# Reshaping a nanobody against a DinB-like protein

The starting design is a nanobody that meets its target, a DinB-like domain-containing protein from Bacteroidota, mostly through its CDR3 loop. Every structure here is a prediction, and every effect on binding is a computed judgment of the modelled interface, not a measurement.

Target sequence: MTTTTAPELFVKMILDRWYASIANCDTLLNSLTDETLQKEIAPGKNRGIYLLGHLIAVHDDLLILLDMGGKLYPELNEPFIKFPDKAVQQLPTVSELRTFWVKQSEVIKQKFDKLKPEEWFEKHTAVNAEDFEKEPHRNKLNIVVTRTSHLQYHLGQLQLLK

Starting nanobody: EVQLLESGGGLVQAGDSLRLSCAASGRTSSIKTVGWFRQAPGKEREFVAAIRLKSGETYYADSVKGRFTISRDNAKNTVYLQMNSLKPEDTAIYYCAAQEGIFDFYFYYVGDFDYWGQGTQVTVSS

Structure prediction before any mutation:
């Protein structure tokens, strides 16, 4: 069997970028101390701990958008989605967030492995059928495209802590 | 850096209209998206509307669609939120926020906005 369908090819291209971005983030986080992650990436900007928690909370929404189960860490919504950095006093520790990141990354991979290539082109949960008919690019694969871009944006910010 | 200054808040009656302004100053060429968030007493800060400055593309929370309109005047570095048919439920502090990155999300997250104004109070009495 040598034939790769277009859906299979596009899914591989996009998921490869997601997994590479996760691996790059893993490498950076492993190179930073917990103490360093408590620092602002630049004067007046978000702290590393906020960006890490934010990435985890945003990636939990990915599970919702792809209809892959419920959030793993709904408690992160308030400090990392709904409020800016430093507005919520009590945060999980950096060590706890590292654990959440690793577990969530693995759960997402397992969920991604279960979707067939054609299923990635179905609508995501935040678009209705009428809008999807007009805008078929609002599919599950595109959710991964946008979240990969988002991850790389914050990964670039986190690099400033090195 | 970028500084954002909201204006136009106040006390109005249900059914009235109000227009908020967000004036940006400083290194404004780096800003890609401007949005409005609001926070009612005892509630979390929530997305209201956003506009991409270059394309003019707009996004709205479901709760305000058809009643609120976001617009821009790039020459003045100002974004407006026209709020029509105001309801008591619209009572909140309204915050202007700016984003240097472009994210094609249907849900705008507070943590993705790099700059914030101090907020302006909108109170809608019944």
């Amino acid at each position: 069997m040598t034939t790769t369908t277009a859906p299979e090819l596009f899914v591989k291209m996009i998921l490869d970028r997601w997994y590479a971005s996760i691996a790059n983030c893993d490498t950076l986080l492993n190179s930073l101390t917990d103490e360093t992650l408590q620092k602002e990436i630049a004067p007046g900007k978000n702290r590393g701990i906020y960006l890490l928690g934010h990435l985890i909370a945003v990636h939990d929404d990915l599970l919702i958008l792809l209809d892959m189960g419920g959030k793993l860490y709904p408690e992160l919504n308030e400090p990392f989605i709904k409020f800016p950095d430093k507005a919520v006093q009590q945060l999980p520790t950096v060590s706890e967030l590292r654990t959440f990141w690793v577990k969530q990354s693995e759960v997402i991979k397992q969920k991604f492995d279960k979707l067939k290539p054609e299923e990635w082109f179905e609508k995501h949960t935040a678009v209705n059928a009428e809008d999807f008919e007009k805008e078929p690019h609002r599919n599950k694969l595109n959710i991964v495209v946008t979240r990969t871009s988002h991850l790389q944006y914050h990964l670039g910010q986190l690099q400033l802590l090195k | 850096e970028v500084q954002l200054l909201e204006s136009g808040g106040g006390l109005v009656q249900a059914g009235d209209s109000l227009r908020l302004s967000c004036a940006a100053s400083g290194r404004t060429s780096s800003i890609k998206t401007v949005g409005w968030f609001r926070q009612a007493p005892g509630k979390e800060r929530e997305f209201v509307a956003a506009i991409r400055l270059k394309s003019g593309e707009t996004y709205y929370a479901d709760s305000v669609k058809g009643r609120f309109t976001i617009s821009r005047d790039n020459a003045k570095n100002t974004v407006y939120l026209q709020m029509n048919s105001l309801k008591p439920e619209d009572t909140a502090i309204y915050y202007c926020a700016a984003q240097e990155g472009i994210f094609d999300f249907y849900f705008y997250y507070v943590g993705d906005f790099d700059y914030w104004g101090q907020g302006t109070q909108v109170t809608v009495s019944s």

Numbering runs sequentially along each chain, not by an antibody scheme. The binder's Phe103 lies against target His150 and Tyr153, while its Asp112 hydrogen-bonds to target His54, His150 and His154. Binder Tyr109 nestles against the helix carrying target Val58 and Asp61, and binder Val110 meets the target loop from Ile81 to Pro84. Substitutions are all in the binder, and in CDR3 unless noted.

## Glu100Ser, Phe103Lys, Phe105Asn and Tyr106Trp

This variant puts serine in place of Glu100, lysine in place of Phe103, asparagine in place of Phe105 and tryptophan in place of Tyr106. Glu100 grazes target Tyr153, both phenylalanines touch target His150, and Tyr106 meets target Arg138.

Applied to the starting design, the set is predicted to disfavor binding. No reliable pose emerges. Losing aromatic contacts could be responsible, but no single substitution can be blamed.

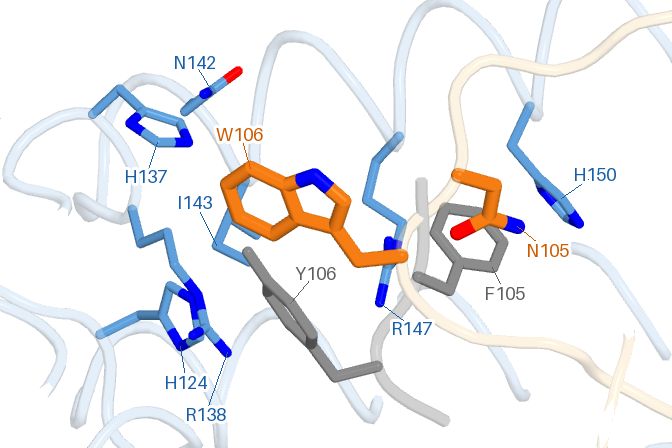
Tyr106Trp and Phe105Asn near target Arg138 and His150, with old side chains gray, new ones orange and target residues blue. Here and below, any dashes link polar atoms that lie close in one sampled model; only those that persist from model to model count as bonds in the text.

## Phe105Thr

Here threonine stands in place of Phe105, which rests on target His150. In this binder, the substitution does not appreciably alter predicted binding. Threonine keeps that contact and adds a backbone hydrogen bond to target Arg147, so the ring seems dispensable. The starting design remains the running best.

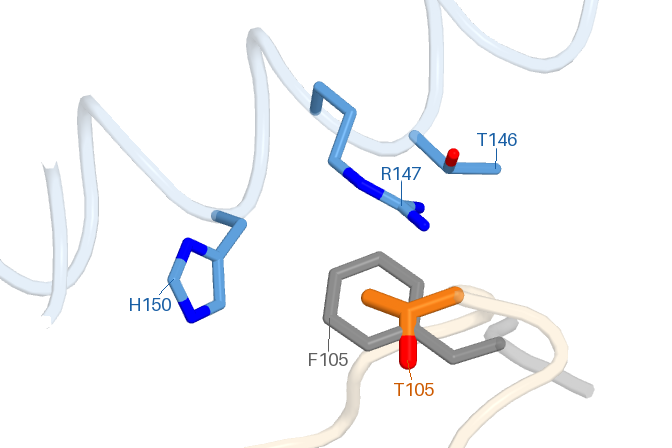
Phe105Thr beside target Thr146, Arg147 and His150.

## Asp112Tyr

Tyrosine goes in place of Asp112, the partner of target His54, His150 and His154. Following this substitution, predicted binding is sharply reduced. The model cannot place the binder with confidence, probably because a bulky ring cannot mimic a compact carboxylate among the histidines.

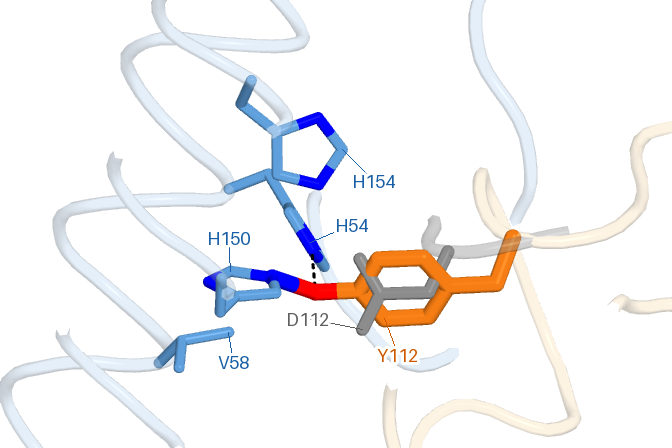
Asp112Tyr among target His54, His150 and His154.

## Gly101Ala

Next comes alanine in place of Gly101, which only brushes target Tyr153. What this does to modelled binding is strengthen it. Alanine now sits against that tyrosine, its methyl group likely filling a small gap and perhaps steadying the loop. This becomes the running best.

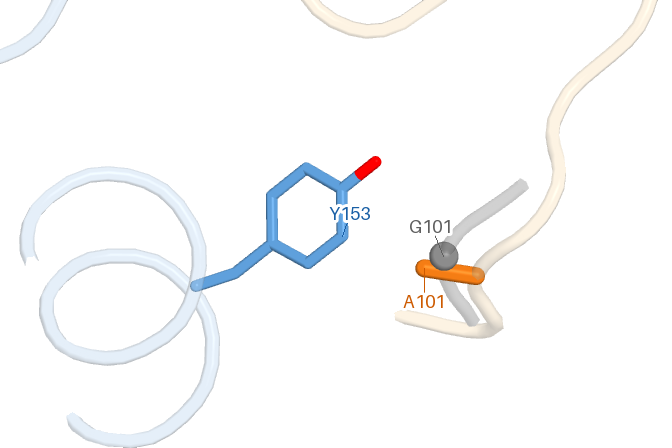
Gly101Ala next to target Tyr153.

## Ala101Gly, Phe103Gly, Phe105Val and Gly111Tyr

Glycines go in place of Ala101 and Phe103, valine in place of Phe105, and tyrosine in place of Gly111. The first three cover target Thr146, Arg147, His150 and Tyr153 between them, while Gly111 skims target Tyr50, His54 and their neighbors.

Relative to the running best, the variant greatly reduces predicted binding. No trustworthy pose remains. It may both strip away useful packing and crowd the space around position 111.

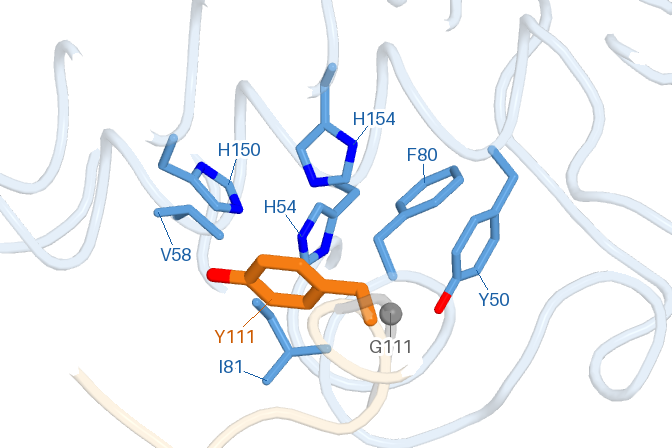
Gly111Tyr, laid onto the earlier design's pose, near target Tyr50, His54 and Ile81.

## Asp114Val

Valine goes in place of Asp114, now only lightly touching target Tyr153 and Gln157. Applied to the running best, it is predicted to disfavor binding strongly. Valine finds no lasting partner, and binder framework residue Glu44 ends up near the like-charged target Glu78. These contacts hardly explain so large a drop.

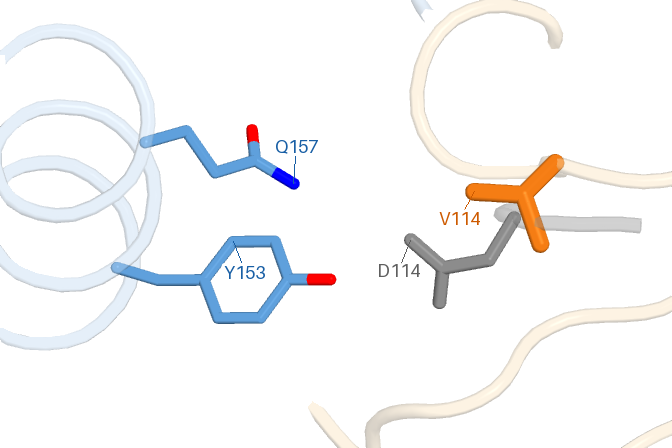
Asp114Val near target Tyr153 and Gln157.

## Phe107Tyr

This variant has tyrosine in place of Phe107, which leans on target Leu65 and Ala126. In this binder, the added hydroxyl leaves computed binding about the same. The tyrosine holds no consistent contact, suggesting that this ring contributes little at this stage. Phenylalanine stays.

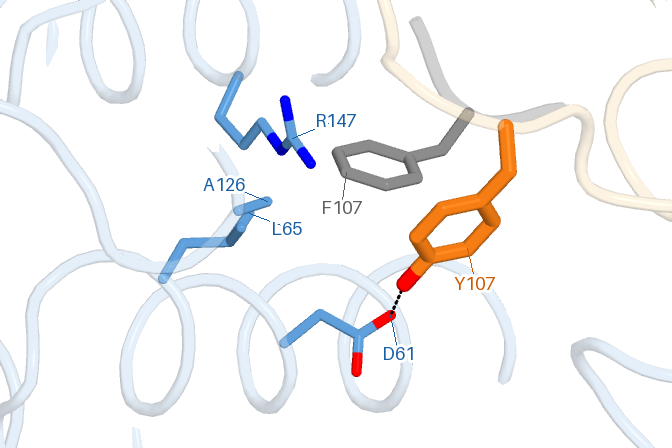
Phe107Tyr near target Asp61, Leu65 and Ala126.

## Phe105Glu

Glutamate goes in place of Phe105, which now lies along target Thr146, Arg147 and His150. Following the substitution, predicted binding is essentially unaltered. Glutamate makes no persistent contact, but binder Asp104 gains a hydrogen bond to target Thr146, which may compensate. The running best is unchanged.

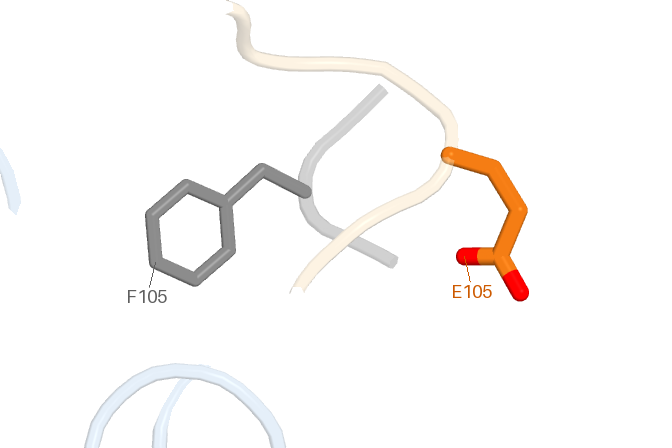
Phe105Glu, with the old binder laid onto the new pose and no target residue close enough to draw.

## Phe105Leu and Phe107Tyr

Leucine in place of Phe105 comes with tyrosine in place of Phe107. The old rings touch target Thr146, Arg147 and His150, and target Leu65 and Ala126, respectively.

What the pair does to predicted binding is strengthen it, and both are carried forward. Leu105 keeps the helix contacts and adds a backbone hydrogen bond to target Arg147, while Tyr107 settles against target Asp61 and Leu65. Since tyrosine alone was neutral, the gain probably comes from leucine's fit or from the combination.

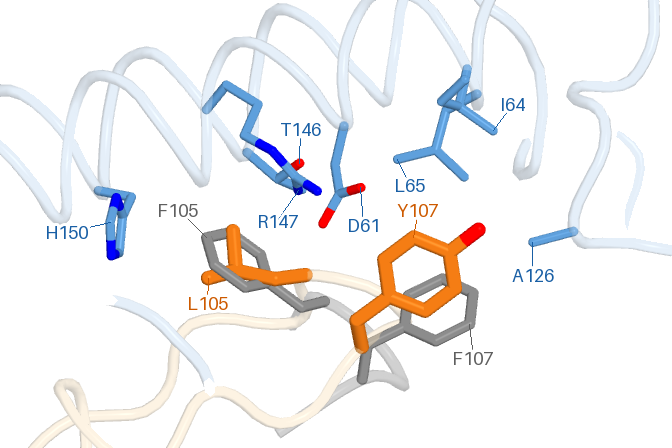
Phe105Leu and Phe107Tyr with target Asp61, Leu65, Arg147 and His150.

## Phe103Gly, Leu105Phe, Tyr106Asp and Tyr107Phe

Glycine goes in place of Phe103, aspartate in place of Tyr106, and phenylalanines in place of Leu105 and Tyr107. Phe103 covers target His150 and Tyr153, Tyr106 touches target His124, Arg138 and Ile143, and the other two hold the contacts just described.

Relative to the running best, this variant cuts predicted binding steeply. The pose becomes uncertain, as it has whenever position 103 lost its ring so far, though always alongside other changes.

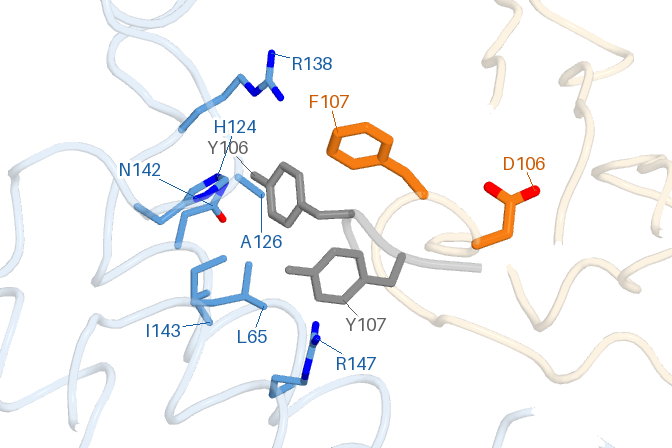
Tyr107Phe and Tyr106Asp, laid onto the earlier design's pose, near target Leu65, His124 and Arg138.

## Leu105Tyr, Tyr106Asp, Tyr107Phe and Val110Pro

Now tyrosine stands in place of Leu105, aspartate in place of Tyr106, phenylalanine in place of Tyr107 and proline in place of Val110. The first three reach target Arg147, His124 and Leu65, among others, and Val110 forms a backbone-to-backbone hydrogen bond with target Ile81.

Applied to the running best, the set is expected to disfavor binding heavily. Asp106 gains a salt bridge to target Arg138, but Tyr105 has no stable contact and the bond to target Ile81 disappears. Proline lacks an amide hydrogen and restricts the backbone, making it a plausible but unproven culprit.

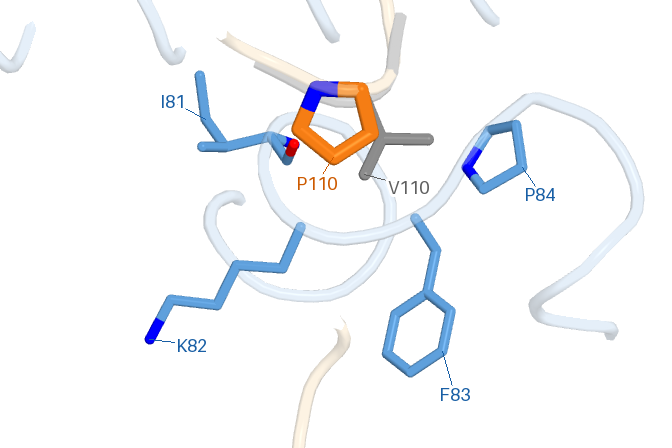
Val110Pro against target Ile81, Lys82, Phe83 and Pro84.

## Asp112Glu

Glutamate goes in place of Asp112, at target His54, His150 and His154. In this binder, the substitution reduces predicted binding. The hydrogen bonds survive and the charge is the same, so the extra methylene probably makes for an awkward fit.

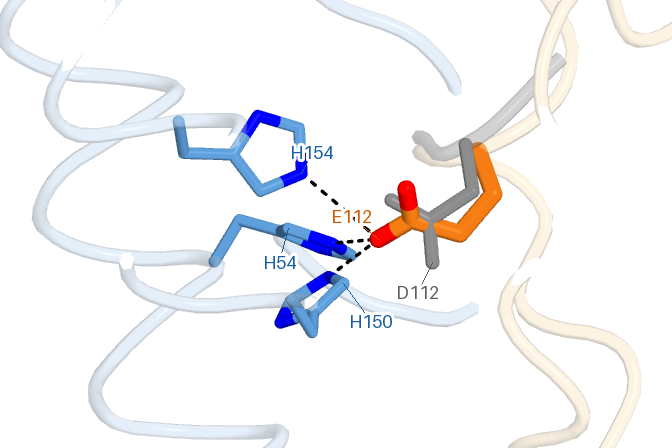
Asp112Glu among target His54, His150 and His154.

## Asp114Glu

Glutamate goes in place of Asp114, which grazes target Tyr153. Following this change, modelled binding is much as before, and aspartate stays. Glutamate hydrogen-bonds to that tyrosine. Set beside the valine result, this suggests that acidity or polarity matters more here than length.

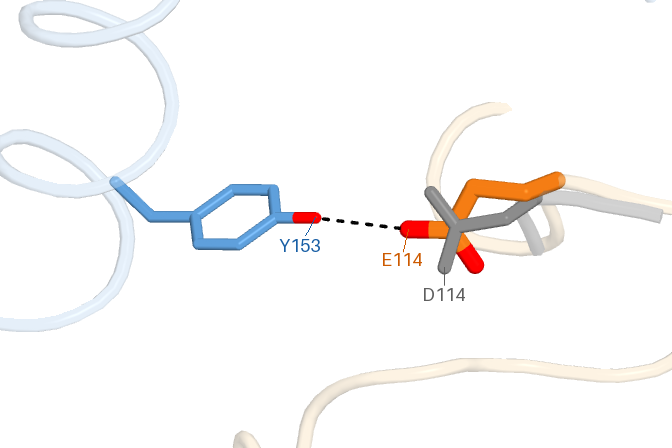
Asp114Glu next to target Tyr153.

## Val110Ala

Alanine goes in place of Val110, which lies along target Ile81 to Pro84. What this does to predicted binding is strengthen it, giving a new running best.

The backbone bond to target Ile81 persists, and binder framework residues Arg45 and Trp116 now reach target Phe83 and Pro84. The smaller side chain may let the framework approach, even though binder Glu44 comes near target Glu78.

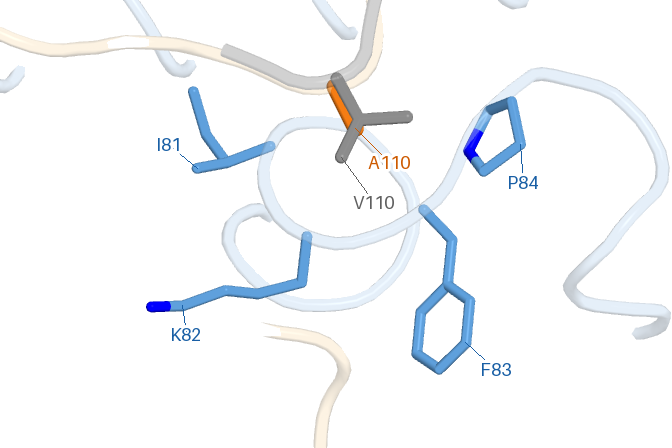
Val110Ala against target Ile81, Lys82, Phe83 and Pro84.

## Phe103Leu

This variant has leucine in place of Phe103, which spans target His150 and Tyr153. Relative to the running best, it lowers predicted binding. Leucine keeps only target Tyr153, and binder Asp112 also loses its packing against target His150. A broad ring apparently covers this patch better than a branched chain.

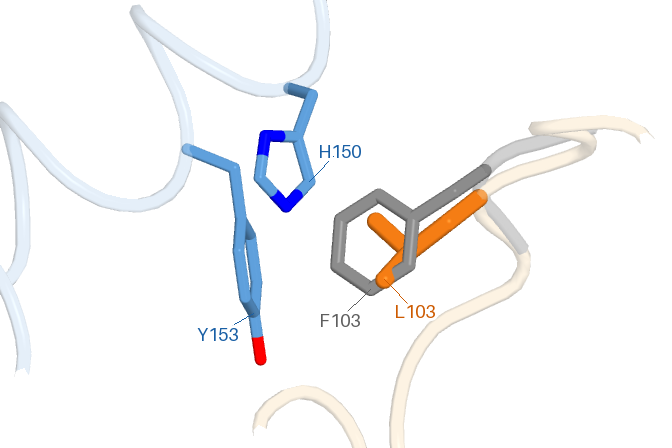
Phe103Leu beside target His150 and Tyr153.

## Thr33Glu, Ile102Leu, Tyr106Val and Tyr108Phe

Glutamate goes in place of Thr33 in CDR1, leucine in place of Ile102, valine in place of Tyr106 and phenylalanine in place of Tyr108. Only Tyr106 has steady contacts, with target His124 and Ile143.

Applied to the running best, the set is predicted to favor binding, and all four are kept. Val106 touches target Leu65 and His124, while the others still have no regular partner. Valine may suit this partly hydrophobic spot, but the others could act through loop shape.

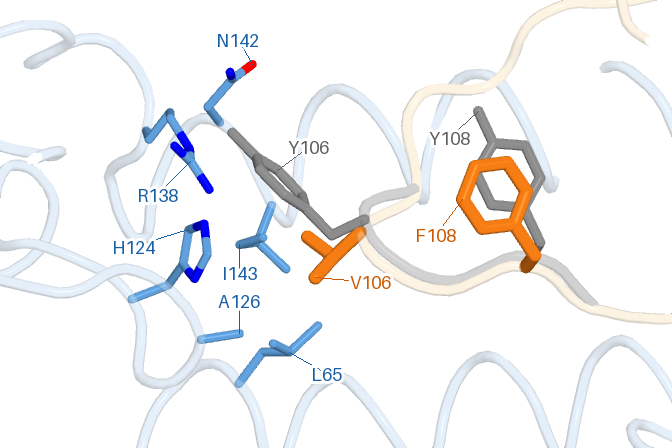
Tyr106Val and Tyr108Phe, with target Leu65, His124 and Ile143.

## Leu105Ile and Val106Phe

Isoleucine goes in place of Leu105, along target Thr146, Arg147 and His150, and phenylalanine in place of Val106, at target Leu65 and His124. In this binder, the pair markedly reduces predicted binding.

Ile105 retains leucine's contacts, while Phe106 trades target Leu65 for Ile143. Either the ring's bulk or isoleucine's branching near the backbone could be at fault.

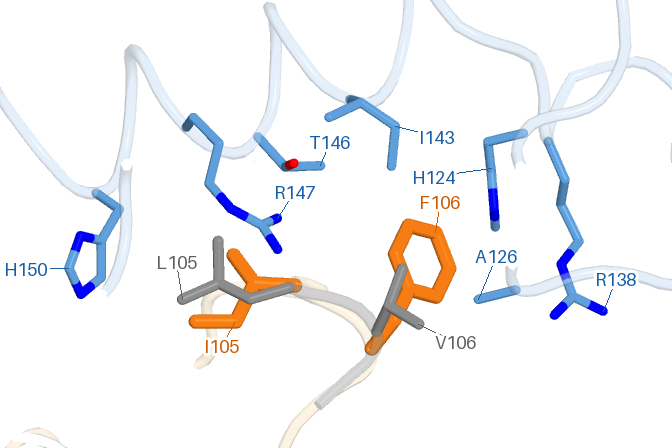
Leu105Ile and Val106Phe near target His124, Ile143, Arg147 and His150.

## Phe103Trp and Asp112Asn

Tryptophan goes in place of Phe103, on target His150 and Tyr153, and asparagine in place of Asp112, at the histidine cluster. Following these substitutions, computed binding is greatly reduced.

Trp103 additionally reaches target Ser149 and Asn112 keeps the hydrogen bonds, but binder Val106 loses target His124. The missing charge may weaken those bonds, or the larger ring may shift the loop.

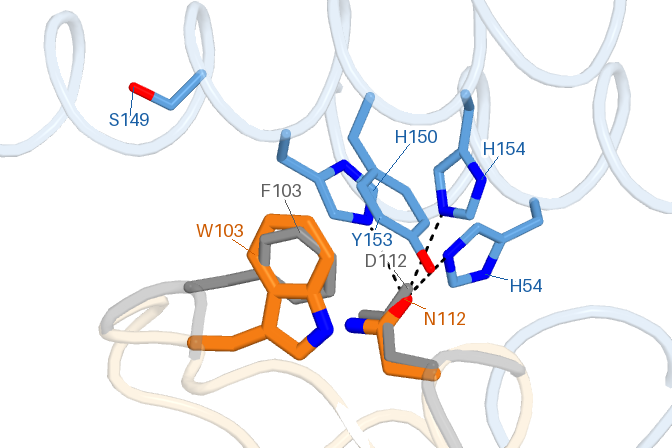
Asp112Asn and Phe103Trp with target His54, His150, Tyr153 and His154.

## What this target wants from a binder

The best design overall carries Glu33, Ala101, Leu102, Leu105, Val106, Tyr107, Phe108 and Ala110. It is predicted to bind far better than the start, with a confidently modelled interface.

Final nanobody: EVQLLESGGGLVQAGDSLRLSCAASGRTSSIKEVGWFRQAPGKEREFVAAIRLKSGETYYADSVKGRFTISRDNAKNTVYLQMNSLKPEDTAIYYCAAQEALFDLVYFYAGDFDYWGQGTQVTVSS

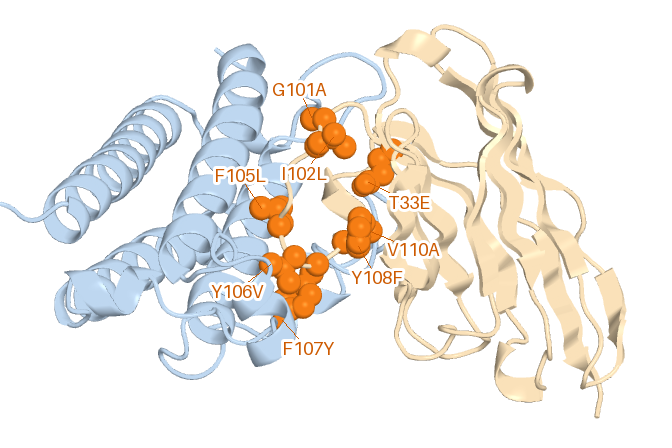
The final complex, with the target pale blue, the binder pale orange and side chains that differ from the start as orange spheres.

The predictions favor a short, acidic Asp112 facing target His54, His150 and His154, with Phe103 across target His150 and Tyr153. They favor alanine at binder position 101, against target Tyr153, and at 110, where the backbone pairs with target Ile81. Binder Tyr109 hydrogen-bonds to target Asp61 and Arg147 in the final model, but was never varied.

Binder position 105 is fairly tolerant, with leucine doing well alongside Tyr107. Valine at 106 appears to suit target Leu65 and His124, though it was never tested alone. Position 114 accepts either acidic residue.

The predictions argue against lengthening or enlarging Asp112, removing the ring at 103, and putting valine at 114. With less certainty, since they came in groups, they also discourage proline at 110, tyrosine at 111 and asparagine at 112.